The target is a HEAT repeat domain-containing protein from Streptomyces, a stack of short helices; the sequence shown may be one domain of a longer chain.

Target: MLTGLAELDEWGVPAPESLGGRVRAAVLAELPLLMGCLTDPDPFVRQAAIRLACVGTRPADPAVVRTLADLHESDPSALTRADALTALSLLDPDPATVRDREATALDDRDREVRLAAALSGLDRAEPPYPAALMAVVATARTSS

The binder is a 90-residue minibinder. Its starting sequence has a phenylalanine-rich first helix:

Starting design: DEDRDRFILFRFIFLFRQLFRNVFNDDDDDDDRRELSKKATKALLKALDELEPELSEKFKRPLRIIREAVEELMDIFFDDDDDDDRRRRR

The predicted pose of the binder on its target:
Amino acid sequence: MLTGLAELDEWGVPAPESLGGRVRAAVLAELPLLMGCLTDPDPFVRQAAIRLACVGTRPADPAVVRTLADLHESDPSALTRADALTALSLLDPDPATVRDREATALDDRDREVRLAAALSGLDRAEPPYPAALMAVVATARTSS
Amino acid sequence: DEDRDRFILFRFIFLFRQLFRNVFNDDDDDDDRRELSKKATKALLKALDELEPELSEKFKRPLRIIREAVEELMDIFFDDDDDDDRRRRR
């Protein structure tokens, strides 16, 4: 069974009868459970829930956007903060807020957050985002 | 249609971030994990090459920049492995 990229990419937002469309409907039917997982004490659960929110709650549910903003701003896990930023760039309908978060996150102490900011800002493909991406990638040479 | 292409770009952003995190794993001497990461990187490059022609022009440049970043990661972490007799020649 071919799943994943081809099925989700077929037409962007999946057709309702497709596997991706049925996954989306299932996520929306269980929104309170998703919201609980976004605040789960295990960071891997929170990160998985963020990814499900991106699949299942397009266009944005305001409660999801608000929770993701809280995760980006204050979650103790840098990976969760980075995942939340990436999700907000997709889901938050306010482009000025998204741009402000991305610009701030380019200076985050954690390179995972800086990486997420640089990638999300490529939507505009303007300075400083392509150079910021390559700068984060270059840290791989020095961290060995 | 724009929403579709933004979602495709978003998927590659998450994939790149996962790849980047895997490259920085503590146990780089684990040959099985390193080989899996190399295969995942090559699969990502192939997917970028196959999908770019299907995207609207607005999203092609972001995808090319992501491809350049993936290629740079390849050079940093897997270039030293493309000649496995490095110890005998270098």
């Amino acid at each position: 069974m071919l799943t994943g990229l081809a099925e989700l990419d077929e037409w962007g937002v999946p057709a309702p009868e497709s596997l991706g469309g049925r996954v989306r409907a299932a996520v929306l039917a269980e929104l309170p459970l998703l919201m609980g997982c976004l605040t789960d004490p295990d960071p891997f659960v929170r990160q998985a829930a963020i990814r499900l929110a991106c699949v299942g709650t397009r266009p944005a549910d305001p409660a999801v956007v608000r929770t993701l903003a809280d995760l980006h701003e204050s979650d103790p896990s840098a990976l969760t903060r980075a995942d939340a930023l990436t999700a907000l760039s997709l889901l938050d309908p306010d482009p000025a807020t998204v741009r402000d978060r991305e610009a701030t996150a380019l200076d985050d102490r954690d390179r995972e957050v800086r990486l997420a900011a640089a990638l999300s800002g490529l939507d505009r493909a303007e300075p400083p985002y392509p150079a910021a991406l390559m700068a984060v990638v270059a840290t791989a040479r020095t961290s060995s | 249609d724009e929403d579709r292409d933004r979602f495709i770009l978003f998927r590659f952003i998450f994939l790149f971030r996962q790849l980047f995190r895997n490259v920085f794993n503590d146990d780089d001497d684990d040959d099985d994990r390193r080989e899996l990461s190399k295969k995942a990187t090559k699969a990502l490059l192939k997917a970028l090459d196959e999908l770019e022609p299907e995207l609207s022009e607005k999203f092609k440049r972001p995808l090319r920049i992501i491809r350049e970043a993936v290629e740079e990661l390849m050079d940093i972490f897997f270039d030293d492995d493309d000649d496995d007799d490095r110890r005998r020649r270098r």

The site is mostly helical and largely greasy, with L90, L115, L119, L122, V137 and A140 among its residues. Charged groups interrupt it: R51, D83, R111 and E112, with D123 and R141 toward the edges. Helix 1 of the binder lies along much of this surface, and helix 3 covers L122, L133, M134 and V137.

Every structure and every outcome here comes from computation, not from a measurement at the bench. Each round changes the current lead, and a change is kept only if the prediction improves.

### Round 1: R4I

This round makes one mutation near the start of helix 1, R4I. Predicted affinity shows a plain loss, so R4 stays. In the current lead, R4 rests against the target's G12. I4 has no lasting contact there. The shorter, uncharged side chain probably gives up a small edge contact without finding a greasy partner to replace it.

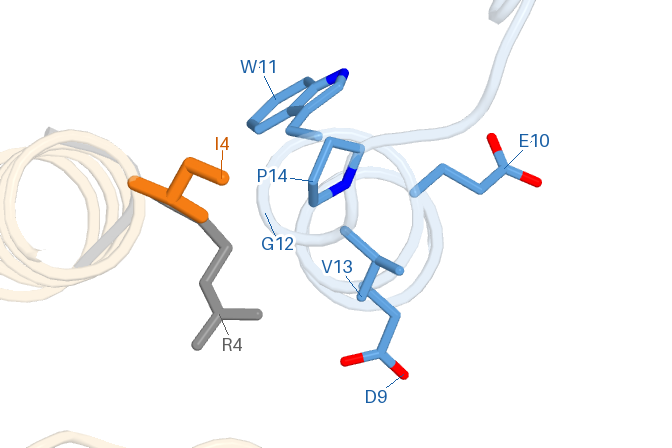
Close-up of R4I, with the old side chain in gray, the new one in orange and target residues including W11 and G12 in blue. Here and below, any dashes link polar atoms that lie close in one sampled model; the text follows the consensus of the predictions, so the two can differ.

### Round 2: R4K and R17K

Two arginines in helix 1 become lysines, R4K and R17K. With both in place, this binder is predicted to bind the target less tightly, and the lead is unchanged. K4 loses the touch on G12. K17 keeps the salt bridge with the target's D83 and the hydrogen bond to T86, but no longer packs against A82, D83 or A116. Lysine keeps the charge but has a slimmer end, which may cover this surface less well. The two changes came together, so their shares are unknown.

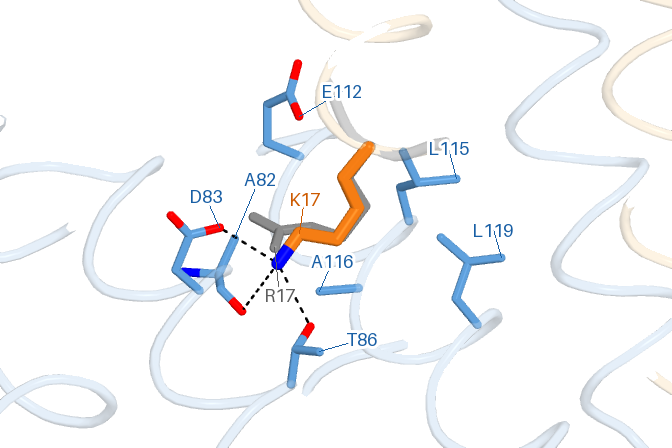
Close-up of R17K beside the target's A82, D83, T86, L115 and L119.

### Round 3: F16Y

The mutation is F16Y, in the middle of helix 1. When it is modeled, the complex with the target is strongly destabilized, and F16 is retained. F16 sits among the target's L115, L119 and V137, all greasy. Y16 yields no bound arrangement the model trusts, so its contacts can't be read. Tyrosine is phenylalanine plus a polar hydroxyl, and that group is probably unwelcome in such a nonpolar spot.

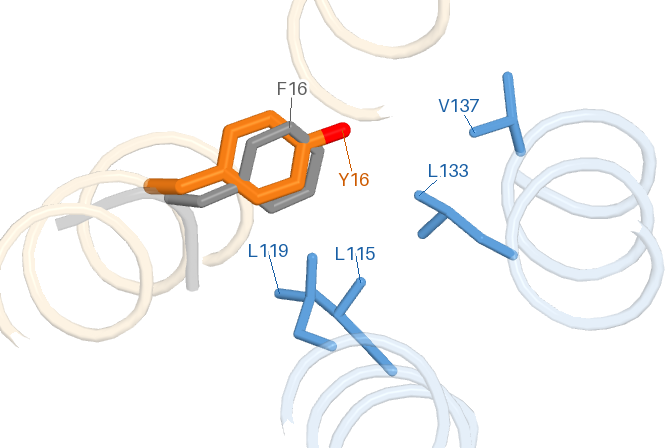
Close-up of F16Y near the target's L115, L119, L133 and V137.

### Round 4: F16Q

The same position now takes glutamine, F16Q. Model output points to badly impaired binding to the target, and the lead again keeps F16. Here too the model can't place the variant reliably. Glutamine is polar and has no ring, so it is likely a poor partner for L115, L119 and V137.

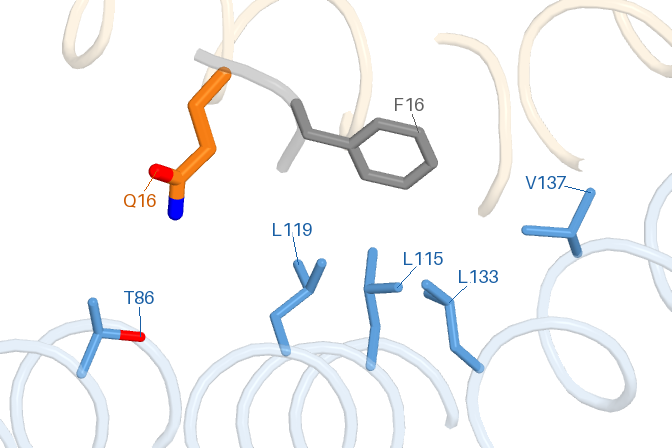
Close-up of F16Q, laid onto the earlier design's pose, near the target's T86, L115, L119 and V137.

### Round 5: F59Q and R61G

Two mutations fall in helix 3, F59Q and R61G. The double variant shows reduced predicted binding to the target, and neither change is kept. Residue 59 has no steady target contact before or after. R61 hydrogen-bonds to the backbone of the target's A125 and packs against it; G61, with no side chain, does neither. That loss is the likelier reason, though the pair was not separated.

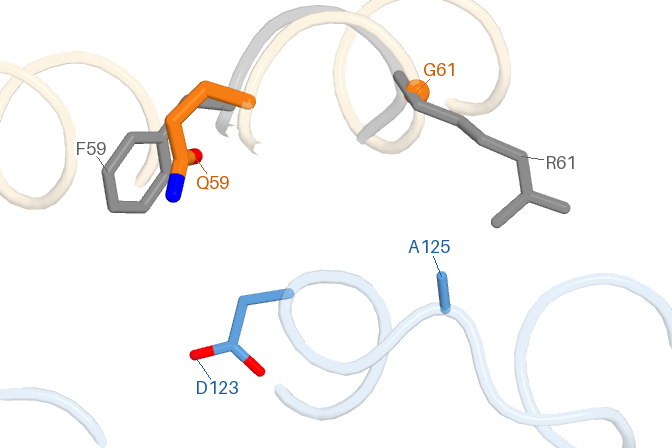
Close-up of F59Q and R61G near the target's D123 and A125.

### Round 6: E68N

E68N is also in helix 3. Predicted affinity falls plainly, and E68 stays. E68 only grazes the target's M134, and N68 reaches nothing. Elsewhere, the binder's R61 loses its hydrogen bond to the A125 backbone and F24 its packing on S143. These shifts are remote from the mutation, so the contacts offer no clear reason.

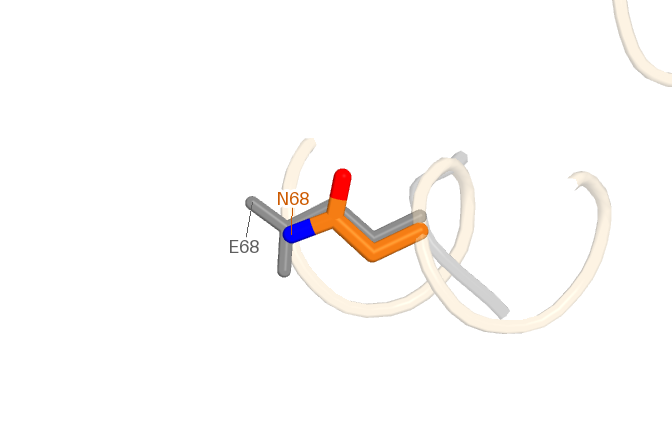
Close-up of E68N, where no target residue is close enough to be drawn.

### Round 7: F24A

F24A trims a large aromatic near the end of helix 1. With this mutation, the binder is predicted to bind the target more tightly, a plain gain, and A24 joins the current lead. F24 packs against the target's R111, A140 and S143; A24 makes only light contact with the same three. The contacts alone would suggest a loss, so they don't explain the gain. Perhaps a small side chain simply suits this spot better.

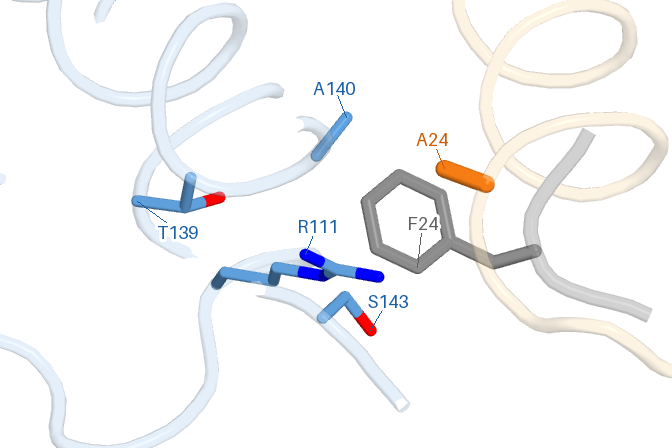
Close-up of F24A near the target's R111, T139, A140 and S143.

### Round 8: D29R

D29R reverses a charge in the loop after helix 1. When it is modeled, the complex with the target is essentially unaffected, and the lead keeps D29. Neither D29 nor R29 has a steady contact with the target, which fits the lack of any clear change.

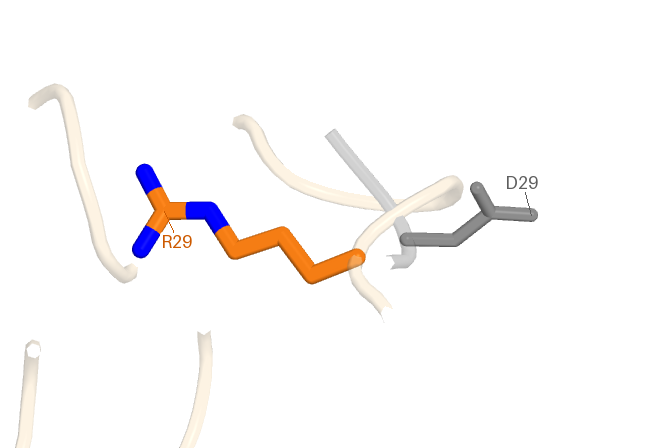
Close-up of D29R, where no target residue is close enough to be drawn.

### Round 9: F20A and P62K

This round pairs F20A in helix 1 with P62K in helix 3. Model output shows severely impaired binding to the target, and both changes are dropped. F20 packs against the target's R111, L115, V136 and A140, while P62 packs against L122. The variant has no trustworthy pose, so its new contacts are unknown. Losing a big aromatic from a greasy patch could be costly, but this pair can't say which mutation matters.

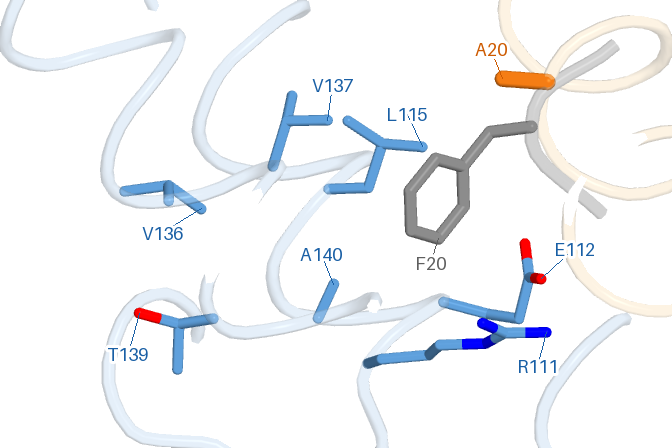
Close-up of F20A, one of the round's two mutations, near the target's R111, L115, V136 and A140.

### Round 10: F20A

Now F20A is made alone. The variant shows strongly reduced predicted binding to the target, so F20 remains. This isolates the mutation: F20A is damaging without any change at position 62. Alanine is probably too small to fill the space the ring occupies between R111, L115, V136 and A140, though again no reliable pose is available to confirm it.

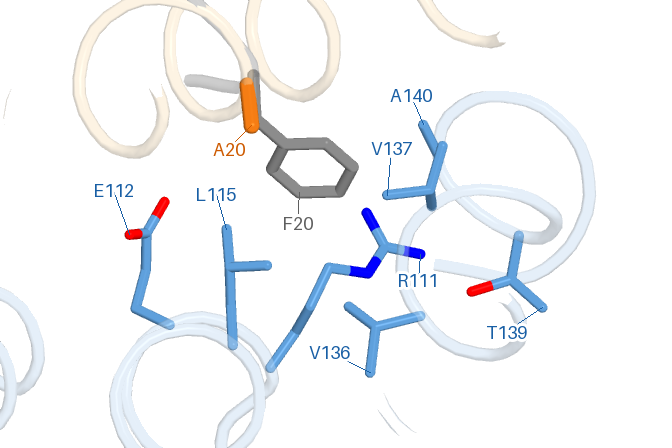
Close-up of F20A made alone, near the target's R111, L115, V136 and A140.

### Round 11: R4N and V23I

Two mutations in helix 1 come together, R4N and V23I. Predicted affinity shows a large gain, and both enter the current lead. R4 had packed against the target's W11 and G12; N4 has no steady contact, and residue 23 has none before or after. Meanwhile the binder's R6 gains hydrogen bonds to the backbones of S89 and L90 and packs on D123. Those new contacts may contribute, but the credit can't be divided between the two mutations.

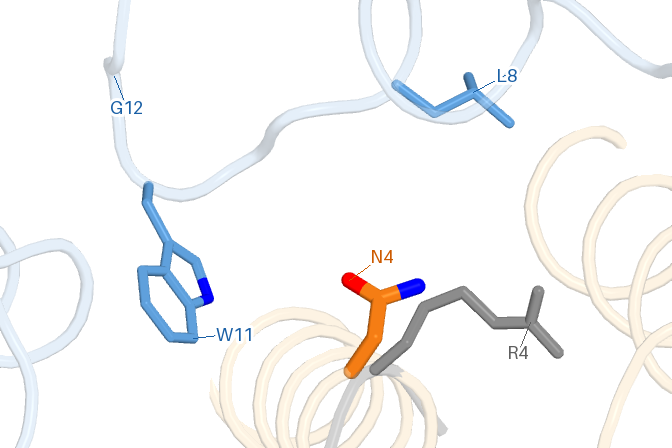
Close-up of R4N, one of the round's two mutations, near the target's L8, W11 and G12.

### Round 12: P62K and I76F

Both mutations are in helix 3, P62K and I76F. With them, the binder is predicted to bind the target much less tightly, and the lead stands. K62 still packs on the target's L122 and adds a hydrogen bond to its backbone. F76 trades packing on V137 for A138 while keeping its contacts with R141. R6 also loses its salt bridge with D123, which may hurt, but the pair leaves the cause open.

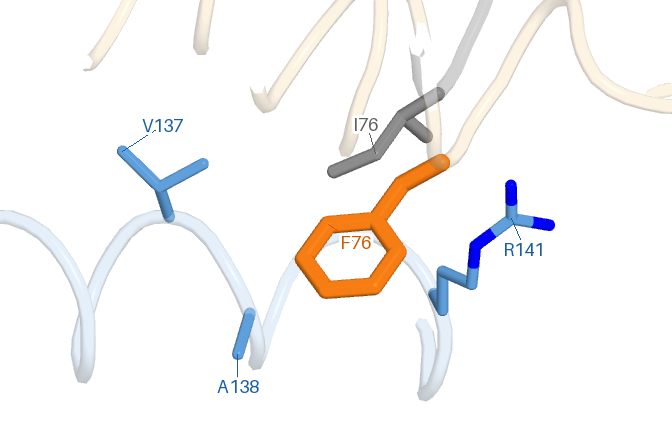
Close-up of I76F, one of the round's two mutations, near the target's V137, A138 and R141.

### Round 13: N25D and D28L

N25D sits at the end of helix 1 and D28L in the loop beyond. When both are modeled, the complex with the target is about as stable as before, and neither is adopted. D25 forms a salt bridge with the target's R111 but also sits near E112, which carries the same negative charge. Those effects may offset each other. Residue 28 has no steady contact either way.

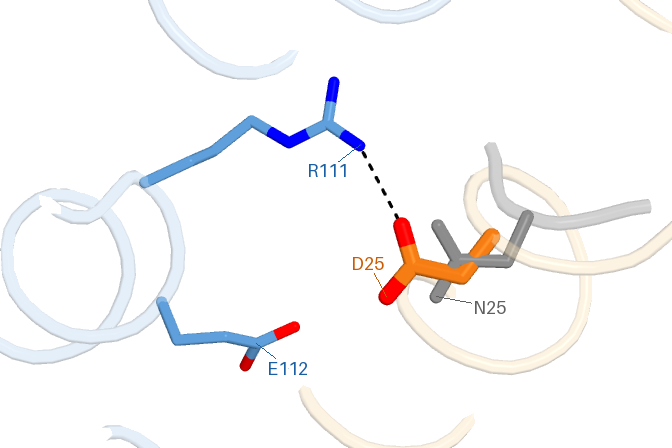
Close-up of N25D, one of the round's two mutations, near the target's R111 and E112.

### Round 14: P62K

P62K is tried alone. Model output again indicates severely impaired binding to the target, and P62 stays. So this mutation is harmful even without I76F. Yet K62 still packs on the target's L122 and gains a salt bridge with D123. The local contacts look richer, not poorer, and don't explain the result.

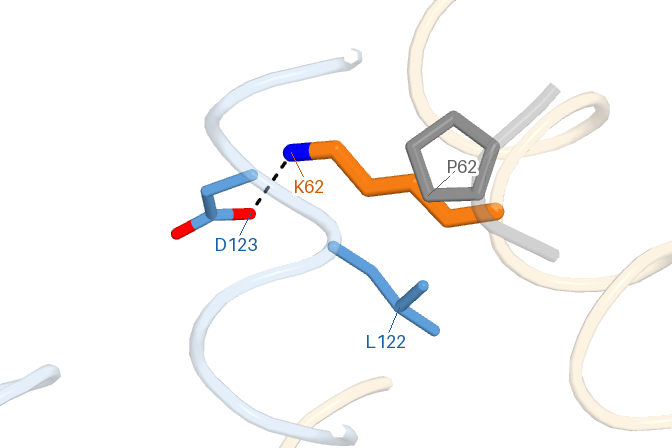
Close-up of P62K near the target's L122 and D123.

### Round 15: I13R and R21S

Helix 1 takes I13R and R21S. The variant shows strongly reduced predicted binding to the target, and both are set aside. I13 packs on the target's L119; R13 keeps that contact and adds a hydrogen bond to S89 and a salt bridge with D123. R21 has a salt bridge with E112, which the short, uncharged S21 can't make. That loss may contribute, but the two mutations aren't separated.

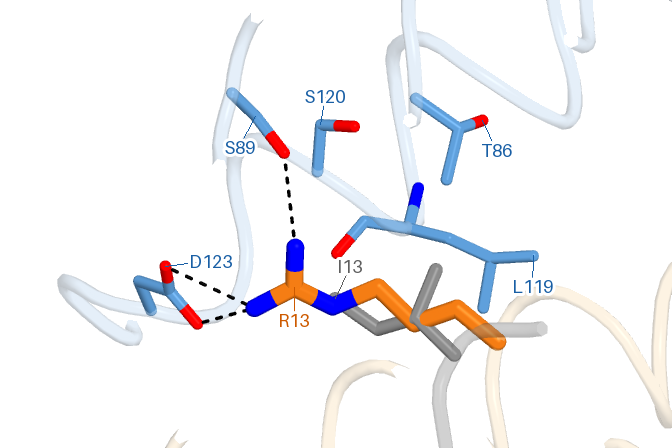
Close-up of I13R, one of the round's two mutations, near the target's S89, L119, S120 and D123.

### Round 16: D28L

D28L is made alone. Predicted affinity is at parity, and D28 stays in the lead. Neither residue has a steady target contact, so the loop position seems to matter little. A few contacts shift around the target's A140 and R141, with no clear net effect.

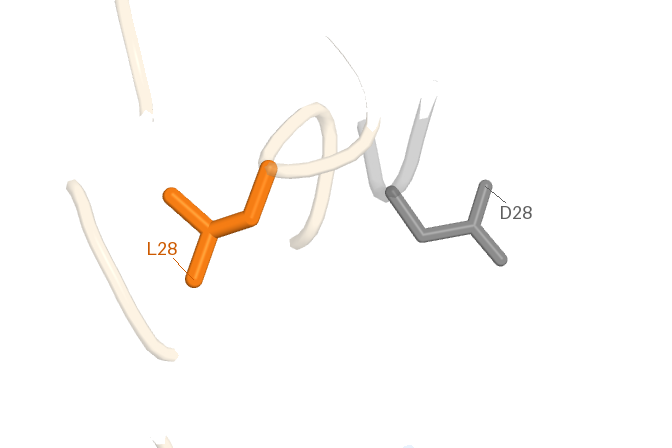
Close-up of D28L, with the old binder laid onto the new pose and no target residue close enough to be drawn.

### Round 17: P62F

Position 62 now receives an aromatic, P62F. With it, the binder is predicted to bind the target far less tightly, and P62 is kept. F62 packs on the target's L122 and also on D123, so local contact isn't lost. Lysine and phenylalanine differ greatly, yet both fail here. Proline's own rigid shape may matter, though the contacts can't show that.

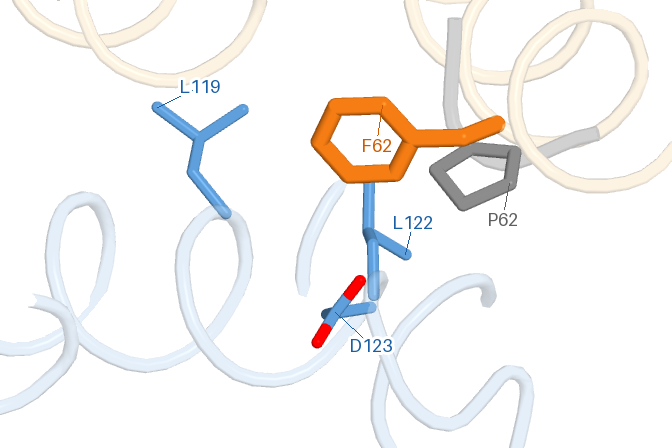
Close-up of P62F near the target's L119, L122 and D123.

### What this target wants from a binder

The best design overall is the lead from round 11, which carries F24A, R4N and V23I. Its predicted binding is far better than the starting design's.

Final design: DEDNDRFILFRFIFLFRQLFRNIANDDDDDDDRRELSKKATKALLKALDELEPELSEKFKRPLRIIREAVEELMDIFFDDDDDDDRRRRR

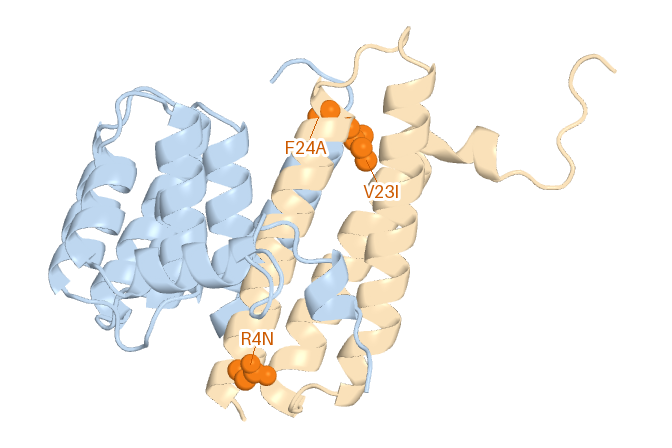
The whole final complex, with the target in pale blue, the binder in pale orange and the side chains changed from the start as orange spheres.

The predictions favor a greasy helix 1 against the target's L115, L119, V137 and A140. F16 should stay phenylalanine, since both tyrosine and glutamine fail badly, and F20 should not shrink to alanine. More aromatic bulk isn't always better, though: at position 24, alanine beats phenylalanine.

Charge appears useful where it has a partner. R17 and R21 pair with the target's D83 and E112, and arginine looks the safer choice at both, although each was changed only alongside another residue. R6 reaches S89, L90 and D123 in the final model but was never tested directly. At position 4, asparagine appears only in a winning pair with V23I, so its own value is uncertain.

In helix 3, keep P62 against L122; neither a charged nor an aromatic substitute is tolerated. R61, near A125, is probably worth keeping too. Loop positions 28 and 29 accept change without clear benefit. The broader caution is that added contacts don't guarantee a better prediction: K62 gains a salt bridge and still loses badly.